A helical minibinder against a phage terminase small subunit

The target is the P27 family phage terminase small subunit from Enterococcus cecorum: MAKDVLNEKTILDQTRMIMKNKNTYDSSYNRILKLYATTLHQFLLLNKQWQDSGYQTYITTDNGGIKKNPLLEQLNVLRKDVITLSDRLMLNPKTAKEVAKIEPPPKKSVFANLLADDTDD

The starting binder has 65 residues: MSDEDDELFLYLIQKMLEAYDAMIKLVDAFDDGSEEEYEEYLKKAREYAEEVMELLEEFQRKRKS

Predicted starting complex, target first:
């Protein structure tokens, strides 16, 4: 169980240091940098909320009906925003290490397309 | 400090976001909730995302000490 999500100040400080190490930091980025840290932190908070709910995909409405959990759309919006801000801050990783990828079961092509095919930017 | 640690941090964030994108898309594709195969794929994506988050927390602890 995650006790502490990565907090906003740590994200901000780590990201600023990375930008300085890449020689891309300038104080003109401070507003975008703050927004990145806030947005990523909010994503982590909402994810913790979804995790604490037991990863509910559907929830009961006040009228007793059922609807898709609104946290999922909120998480998707924040995810897209973090990606956009990462691009503006030039935070794309240069080196890919051998890391465990999400491996689908024997029907790899169906779910590999879900994982790999994100062309709607 | 090290360029390798910086790249690992950025890589882990990217992988976390990819894992959540996969989970969200699986939930959208699995609208009626009747397929056990989709639930197993969702569980694997969740476990991967949680492992990545644990690595980010460990990375944060190392930078604090």
């Amino acid at each position: 169980m995650a006790k502490d999500v990565l907090n906003e100040k740590t994200i901000l400080d780590q990201t600023r240091m990375i930008m300085k190490n890449k020689n891309t930091y300038d104080s003109s980025y401070n507003r975008i940098l703050k927004l990145y840290a806030t947005t990523l932190h909010q994503f982590l908070l909402l994810n913790k909320q979804w995790q604490d709910s037991g990863y509910q995909t559907y929830i009961t409405t006040d009228n007793g009906g059922i609807k898709k959990n609104p946290l999922l759309e909120q998480l998707n919006v924040l995810r897209k925003d973090v990606i956009t801000l990462s691009d503006r801050l030039m935070l794309n990783p240069k080196t890919a290490k051998e890391v465990a990828k999400i491996e689908p079961p024997p029907k790899k092509s169906v779910f590999a397309n879900l994982l790999a095919d994100d062309t709607d930017d | 400090m090290s360029d390798e640690d910086d790249e690992l941090f950025l890589y882990l964030i990217q992988k976390m976001l990819e894992a959540y994108d996969a989970m969200i898309k699986l939930v959208d594709a699995f609208d009626d909730g009747s397929e056990e195969e989709y639930e197993e794929y969702l569980k694997k994506a969740r476990e991967y995302a949680e492992e990545v988050m644990e690595l980010l927390e460990e990375f944060q602890r190392k930078r604090k000490s």

The binder's first helix lies across a mostly helical site, running from target Ile18 and Leu91, past Leu40, Phe43 and Arg79, to Trp50 and Leu72. Its second helix reaches target Tyr55 and the N-terminal region around Leu6. Every structure and binding effect described here is computed, not measured. Each trial makes one or more swaps in the baseline, the best design so far.

In the first trial, Leu17 to Ile is predicted to diminish affinity. The leucine sits against target Phe43, Arg79 and Val82, whereas the variant cannot be placed with confidence. Isoleucine is equally hydrophobic, so its branching near the backbone may be the problem.

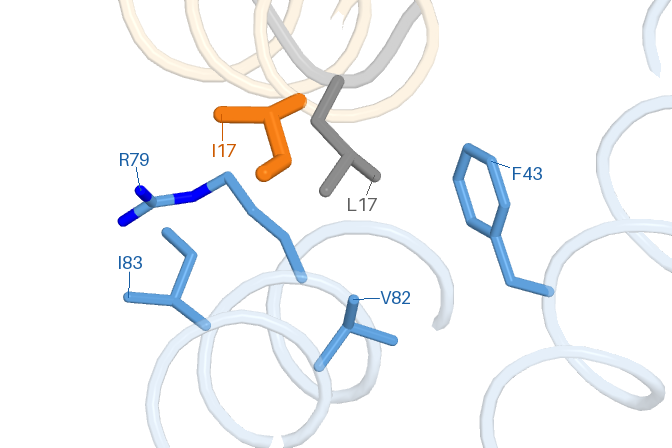
Leu17 to Ile, with the old side chain gray, the new one orange, and target Phe43, Arg79 and Val82 blue. Dashes in these pictures mark polar contacts in a single prediction; the text counts only contacts that most of the models share.

Next come Leu10 to Met, Ile24 to Ser and Phe59 to His, and the computed effect is unfavorable for binding. The original residues meet target Ile18, Leu75 and Gln14, respectively, among others. No reliable pose emerges; lost hydrophobic surface is a plausible cause, but no one swap can be blamed.

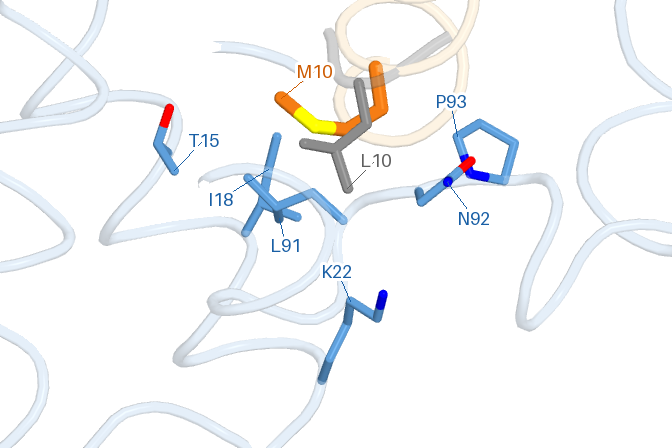
Leu10 to Met beside target Ile18, Leu91 and Pro93.

With Leu10 to Trp alone, the design is predicted to fall far below the baseline. Leucine nestles among target Ile18, Leu91 and Pro93. The variant's placement is uncertain, but an indole may be too bulky for that patch.

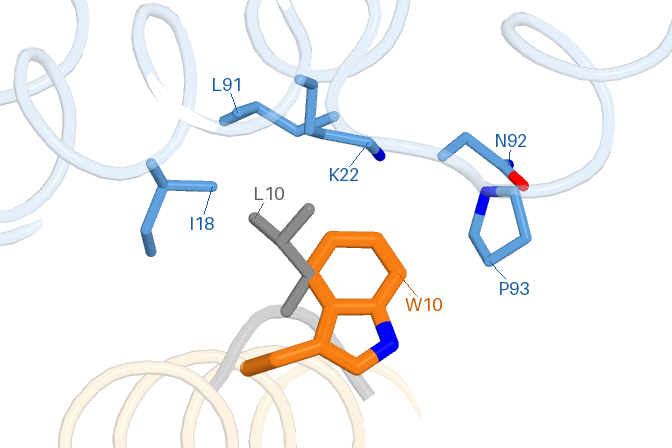
Leu10 to Trp beside target Ile18, Lys22, Leu91 and Pro93.

For binding to the target, combining Leu10 to Glu, Tyr41 to Phe and Gln60 to Arg is modelled as detrimental. Binder Tyr41 has no lasting target contact, while Gln60 rests on target Leu6 and Thr10. A carboxylate in place of the packed leucine could be costly, though with combined swaps and no trustworthy pose this is conjecture.

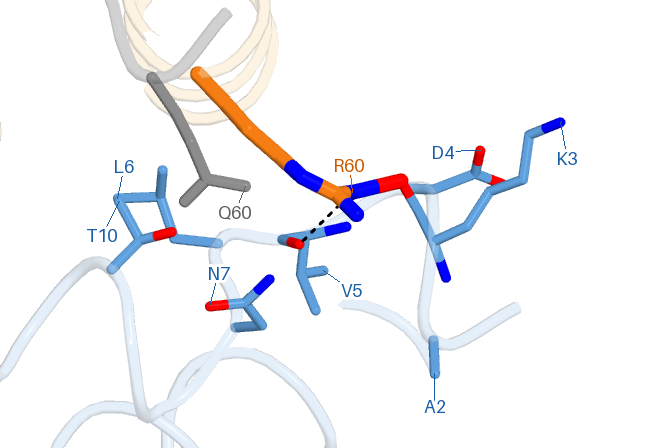
Gln60 to Arg near target Asp4, Leu6 and Thr10.

Leu10 to Val is predicted to diminish affinity sharply. The model finds no convincing arrangement. Valine is shorter than leucine and less comfortable in a helix, so it may fail to span the gap to target Ile18 and Leu91. Hydrophobicity alone appears insufficient here.

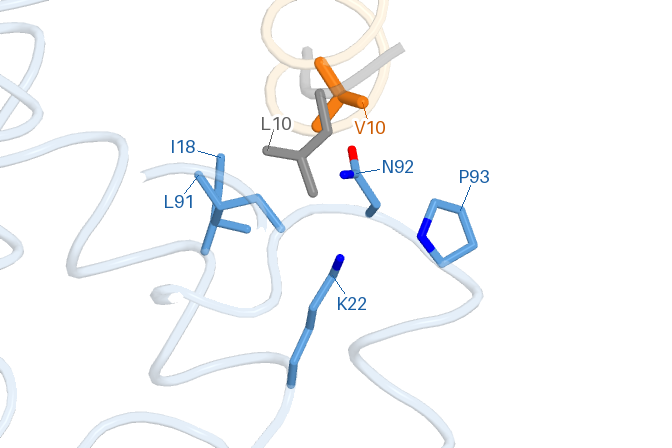
Leu10 to Val with target Ile18, Leu91 and Pro93.

For Leu17 to Arg, the computed effect on binding is strongly unfavorable. The new contacts cannot be read reliably, but the swap would replace nonpolar packing on target Phe43 and Val82 with a positive charge that target Arg79 might repel.

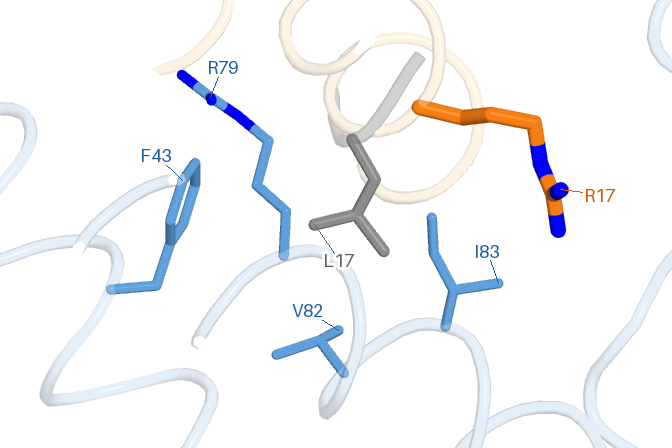
Leu17 to Arg among target Phe43, Arg79, Val82 and Ile83.

Together, Ile24 to Tyr, Val27 to Phe and Asp31 to Phe are predicted to underperform the baseline. Binder Ile24 and Val27 cover the surface around target Leu75 and Leu72, while Asp31 has no steady partner. The aromatic rings may crowd this end, though the pose is too doubtful to tell.

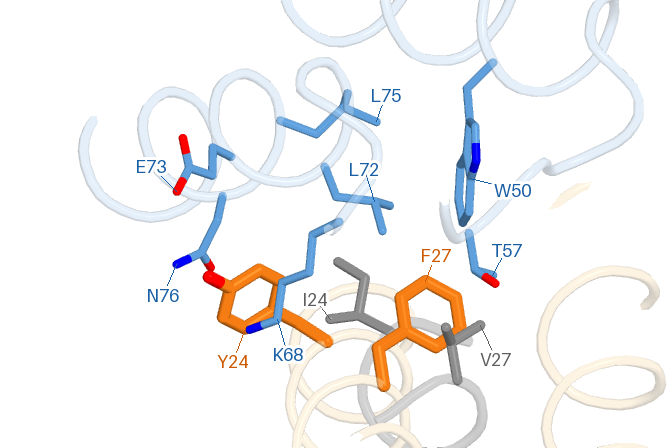
Val27 to Phe and Ile24 to Tyr near target Thr57, Leu72, Leu75 and Asn76.

For binding, the set Tyr20 to Thr, Ile24 to Gln and Arg46 to Ile is modelled as roughly neutral, and it is not kept. Binder Tyr20 lies against target Phe43 and Trp50 and hydrogen bonds to Asn47; in a shifted pose, the threonine meets target Arg79 instead. The glutamine hydrogen bonds to target Asn76, and the isoleucine stays on target Tyr55. Gains and losses may simply cancel.

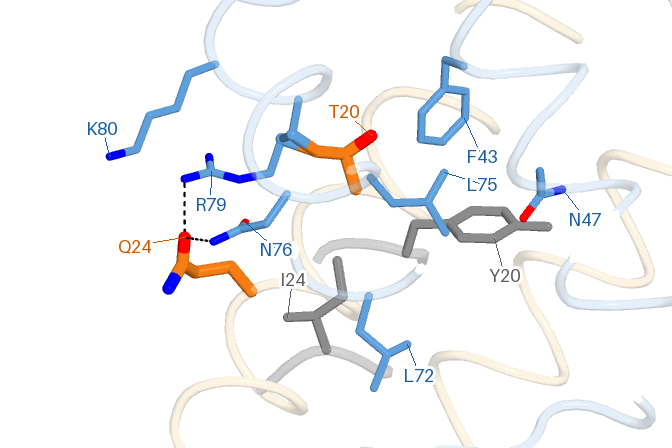
Tyr20 to Thr and Ile24 to Gln with target Phe43, Asn47, Asn76 and Arg79.

Tyr11 to Lys is expected to weaken binding. The ring covers target Ala96 and Val99, nonpolar side chains that probably offer a charged lysine little. The variant settles into no dependable pose.

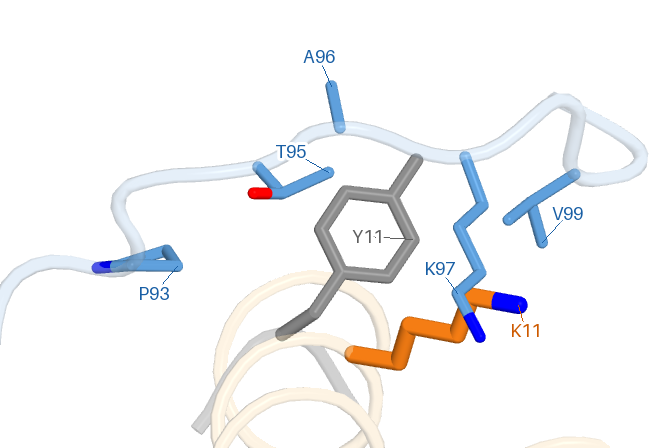
Tyr11 to Lys, overlaid on the earlier design's pose, beside target Ala96 and Val99.

The next trial joins Gln14 to Ile, Met23 to Val and Leu26 to Phe, with an unfavorable predicted effect on binding. The original residues touch target Pro93, Trp50 and Leu114, respectively. With the variant's placement unresolved, the contacts do not explain the loss.

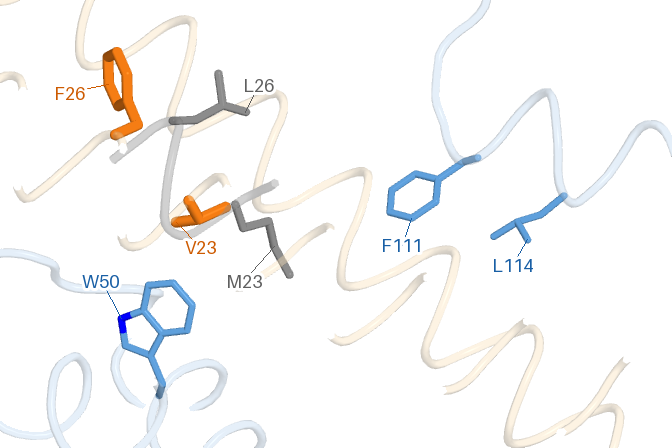
Met23 to Val and Leu26 to Phe near target Trp50, Phe111 and Leu114.

Asp6 to Gln, Phe9 to Leu and Ala19 to Arg together are computed to trail the baseline by a wide margin. Binder Asp6 hydrogen bonds to target Asn21, the phenylalanine spans target Leu6, Gln14 and Ile18, and the alanine has no regular partner. Disturbing that cluster may loosen this end of the helix, but there is no credible pose to check.

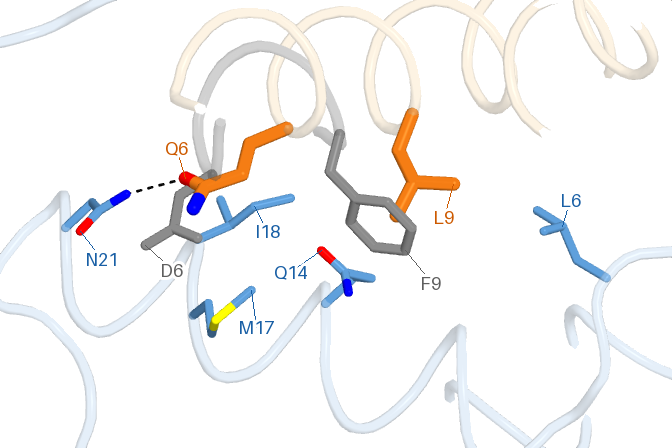
Asp6 to Gln and Phe9 to Leu with target Leu6, Gln14, Ile18 and Asn21.

For binding to the target, Leu56 to Asn is predicted to be highly beneficial, and the variant becomes the baseline. The leucine makes no consistent target contact, whereas asparagine hydrogen bonds to the backbone of target Asp4 and Leu6 and leans on Val5. A small amide suits exposed peptide groups and probably fastens this N-terminal segment. The pose shifts, bringing binder Phe9 onto target Ile11 and binder Met16 onto target Leu40, while the salt bridge from binder Glu7 to target Lys22 is lost.

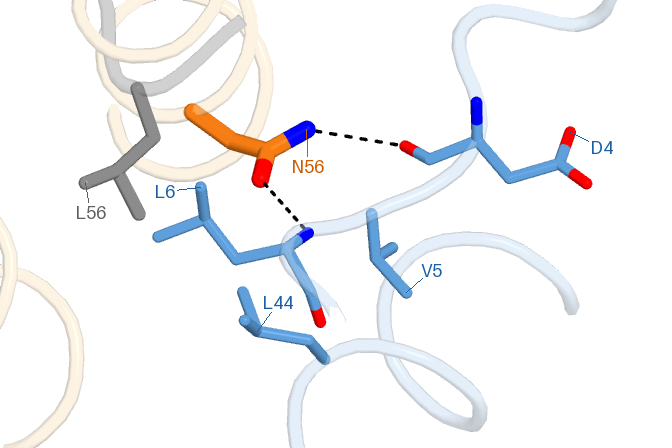
Leu56 to Asn, with the old binder overlaid on the new pose, beside target Asp4, Val5 and Leu6.

On that background, Asp5 to Asn, Gln14 to Leu and Met23 to Asn are predicted to enhance affinity greatly, and all are carried forward. Binder position 5 only grazes target Gln14 either way. Binder position 14, by now without a steady partner, gains nonpolar contact with target Ala96. Position 23 leaves target Phe43, Trp50 and Leu75 to lie against Arg79, its own backbone hydrogen bonding to target Asn76. The binder resettles, adding Phe9 against target Leu40, Met16 against target Val82 and Leu17 against target Ala96. This broader repacking may explain the gain, which belongs to the whole set.

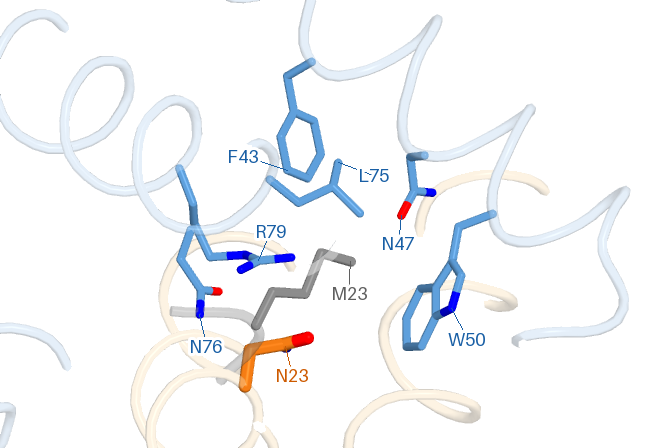
Met23 to Asn among target Phe43, Trp50, Leu75, Asn76 and Arg79.

For Ser2 to Glu, Met16 to Leu and Tyr20 to Ser, the computed effect on binding is very unfavorable. Binder position 2 is peripheral. As the pose moves, position 16 trades target Leu40 and Val82 for Leu44 and Asn47. The serine hydrogen bonds to the backbone of target Leu75 but lacks the tyrosine's reach to target Lys80 and Ile83. That bond apparently cannot repay the lost packing.

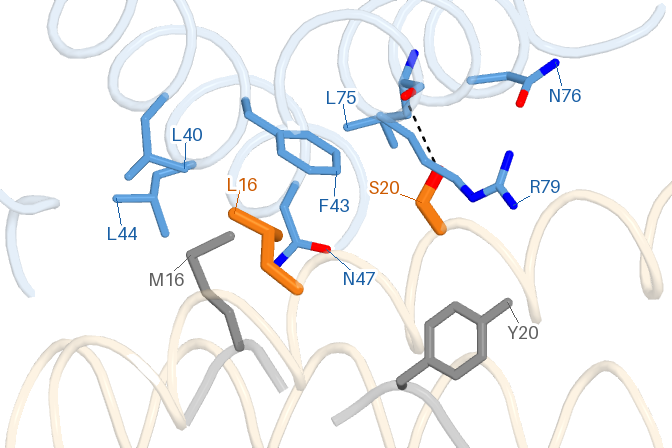
Met16 to Leu and Tyr20 to Ser near target Leu40, Phe43, Leu75 and Arg79.

Asn23 to Ala is predicted to underperform the baseline severely. Alanine merely brushes target Leu75, and the contacts with target Asn76 and Arg79 disappear. The binder shifts, and its Phe9, Met16 and Leu17 lose their recently gained contacts. Alanine could make the same backbone hydrogen bond, so the asparagine side chain probably helps hold the pose that permits it.

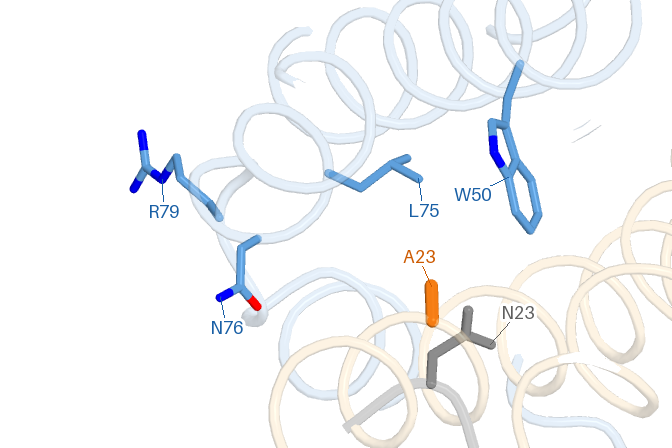
Asn23 to Ala beside target Leu75, Asn76 and Arg79.

For binding, Phe59 to Gln is modelled as detrimental. The ring bridges target Leu6 and Gln14, while glutamine keeps only Leu6; binder Phe9 and Ile13 also come off target Leu40. A broad, flat side chain seems to fit this surface better.

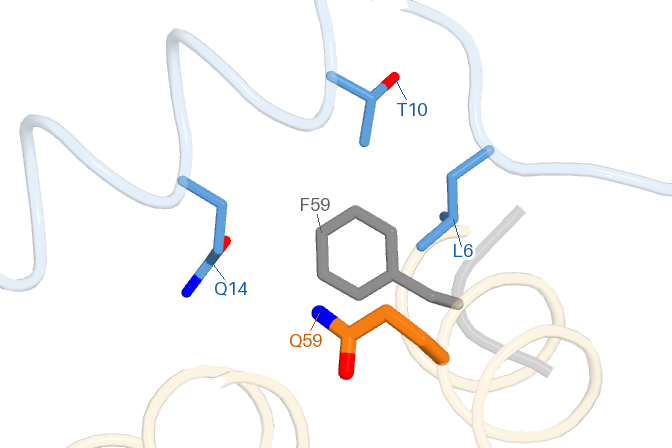
Phe59 to Gln with target Leu6, Thr10 and Gln14.

Met16 to Leu, Arg46 to Ile and Tyr48 to Lys are expected to diminish affinity greatly. Binder position 46 stays on target Tyr55, and position 48 has no stable target contact either way. The leucine keeps target Leu40 and Phe43 but misses Val82. Methionine's longer reach may matter, although its role is not isolated.

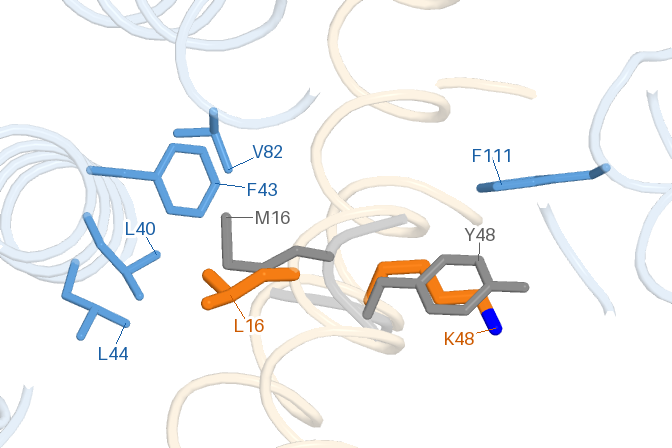
Met16 to Leu and Tyr48 to Lys, shown with target Leu40, Phe43 and Val82.

With Asn5 to Leu, Asn56 to Ile and Phe59 to Met, the predicted effect on binding is strongly unfavorable. In an altered pose, the leucine settles on target Gln14 while the methionine loses hold of it. The isoleucine touches target Leu6 and Leu44 but cannot reproduce asparagine's hydrogen bonds to the target backbone, a likely part of the cost.

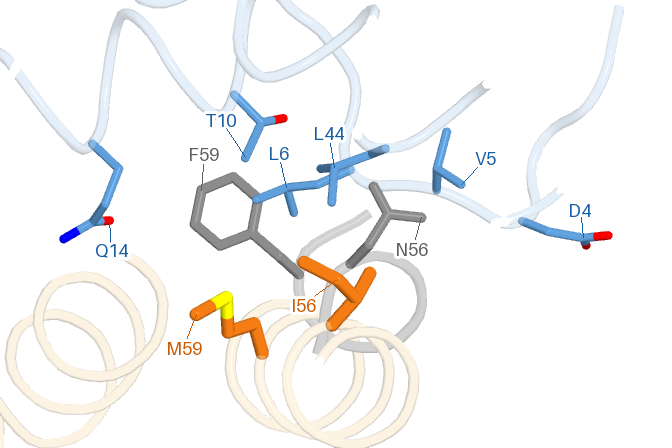
Asn56 to Ile and Phe59 to Met near target Asp4, Leu6, Gln14 and Leu44.

The best design overall, predicted to bind far better than the start and with a confidently modelled interface, carries Asp5 to Asn, Gln14 to Leu, Met23 to Asn and Leu56 to Asn: MSDENDELFLYLILKMLEAYDANIKLVDAFDDGSEEEYEEYLKKAREYAEEVMELNEEFQRKRKS

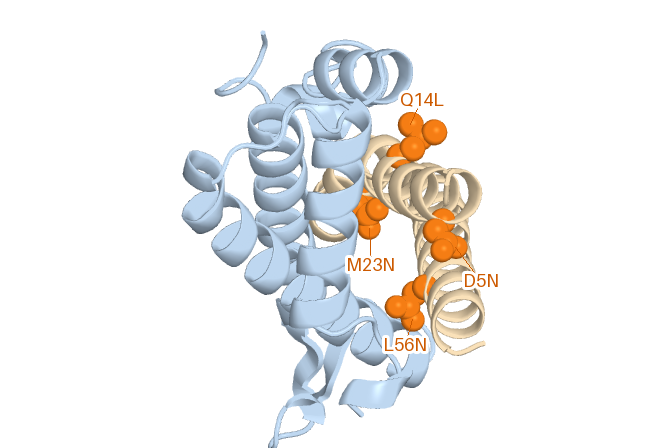
The final complex, with the target pale blue, the binder pale orange and the side chains changed from the start as orange spheres.

The predictions favor a binder with a closely fitted hydrophobic face on its first helix: Phe9 and Leu10 at target Ile18, Ile13 and Met16 at target Leu40, Leu14 and Leu17 at target Ala96, and Tyr20 across target Arg79 and Ile83. They also favor small amides at binder position 56, for hydrogen bonding to the target's N-terminal backbone, and at position 23, beside target Arg79, along with an aromatic ring at position 59 over target Leu6 and Gln14.

Single swaps support binder Asn23, Asn56 and Phe59, as well as Leu10, Tyr11 and Leu17 in the starting pose; the other preferences rest on contacts or combined swaps. The predictions argue against resizing or rebranching the leucines at positions 10 and 17, putting charge against the nonpolar patches, and trading the asparagines at 23 and 56 for nonpolar side chains.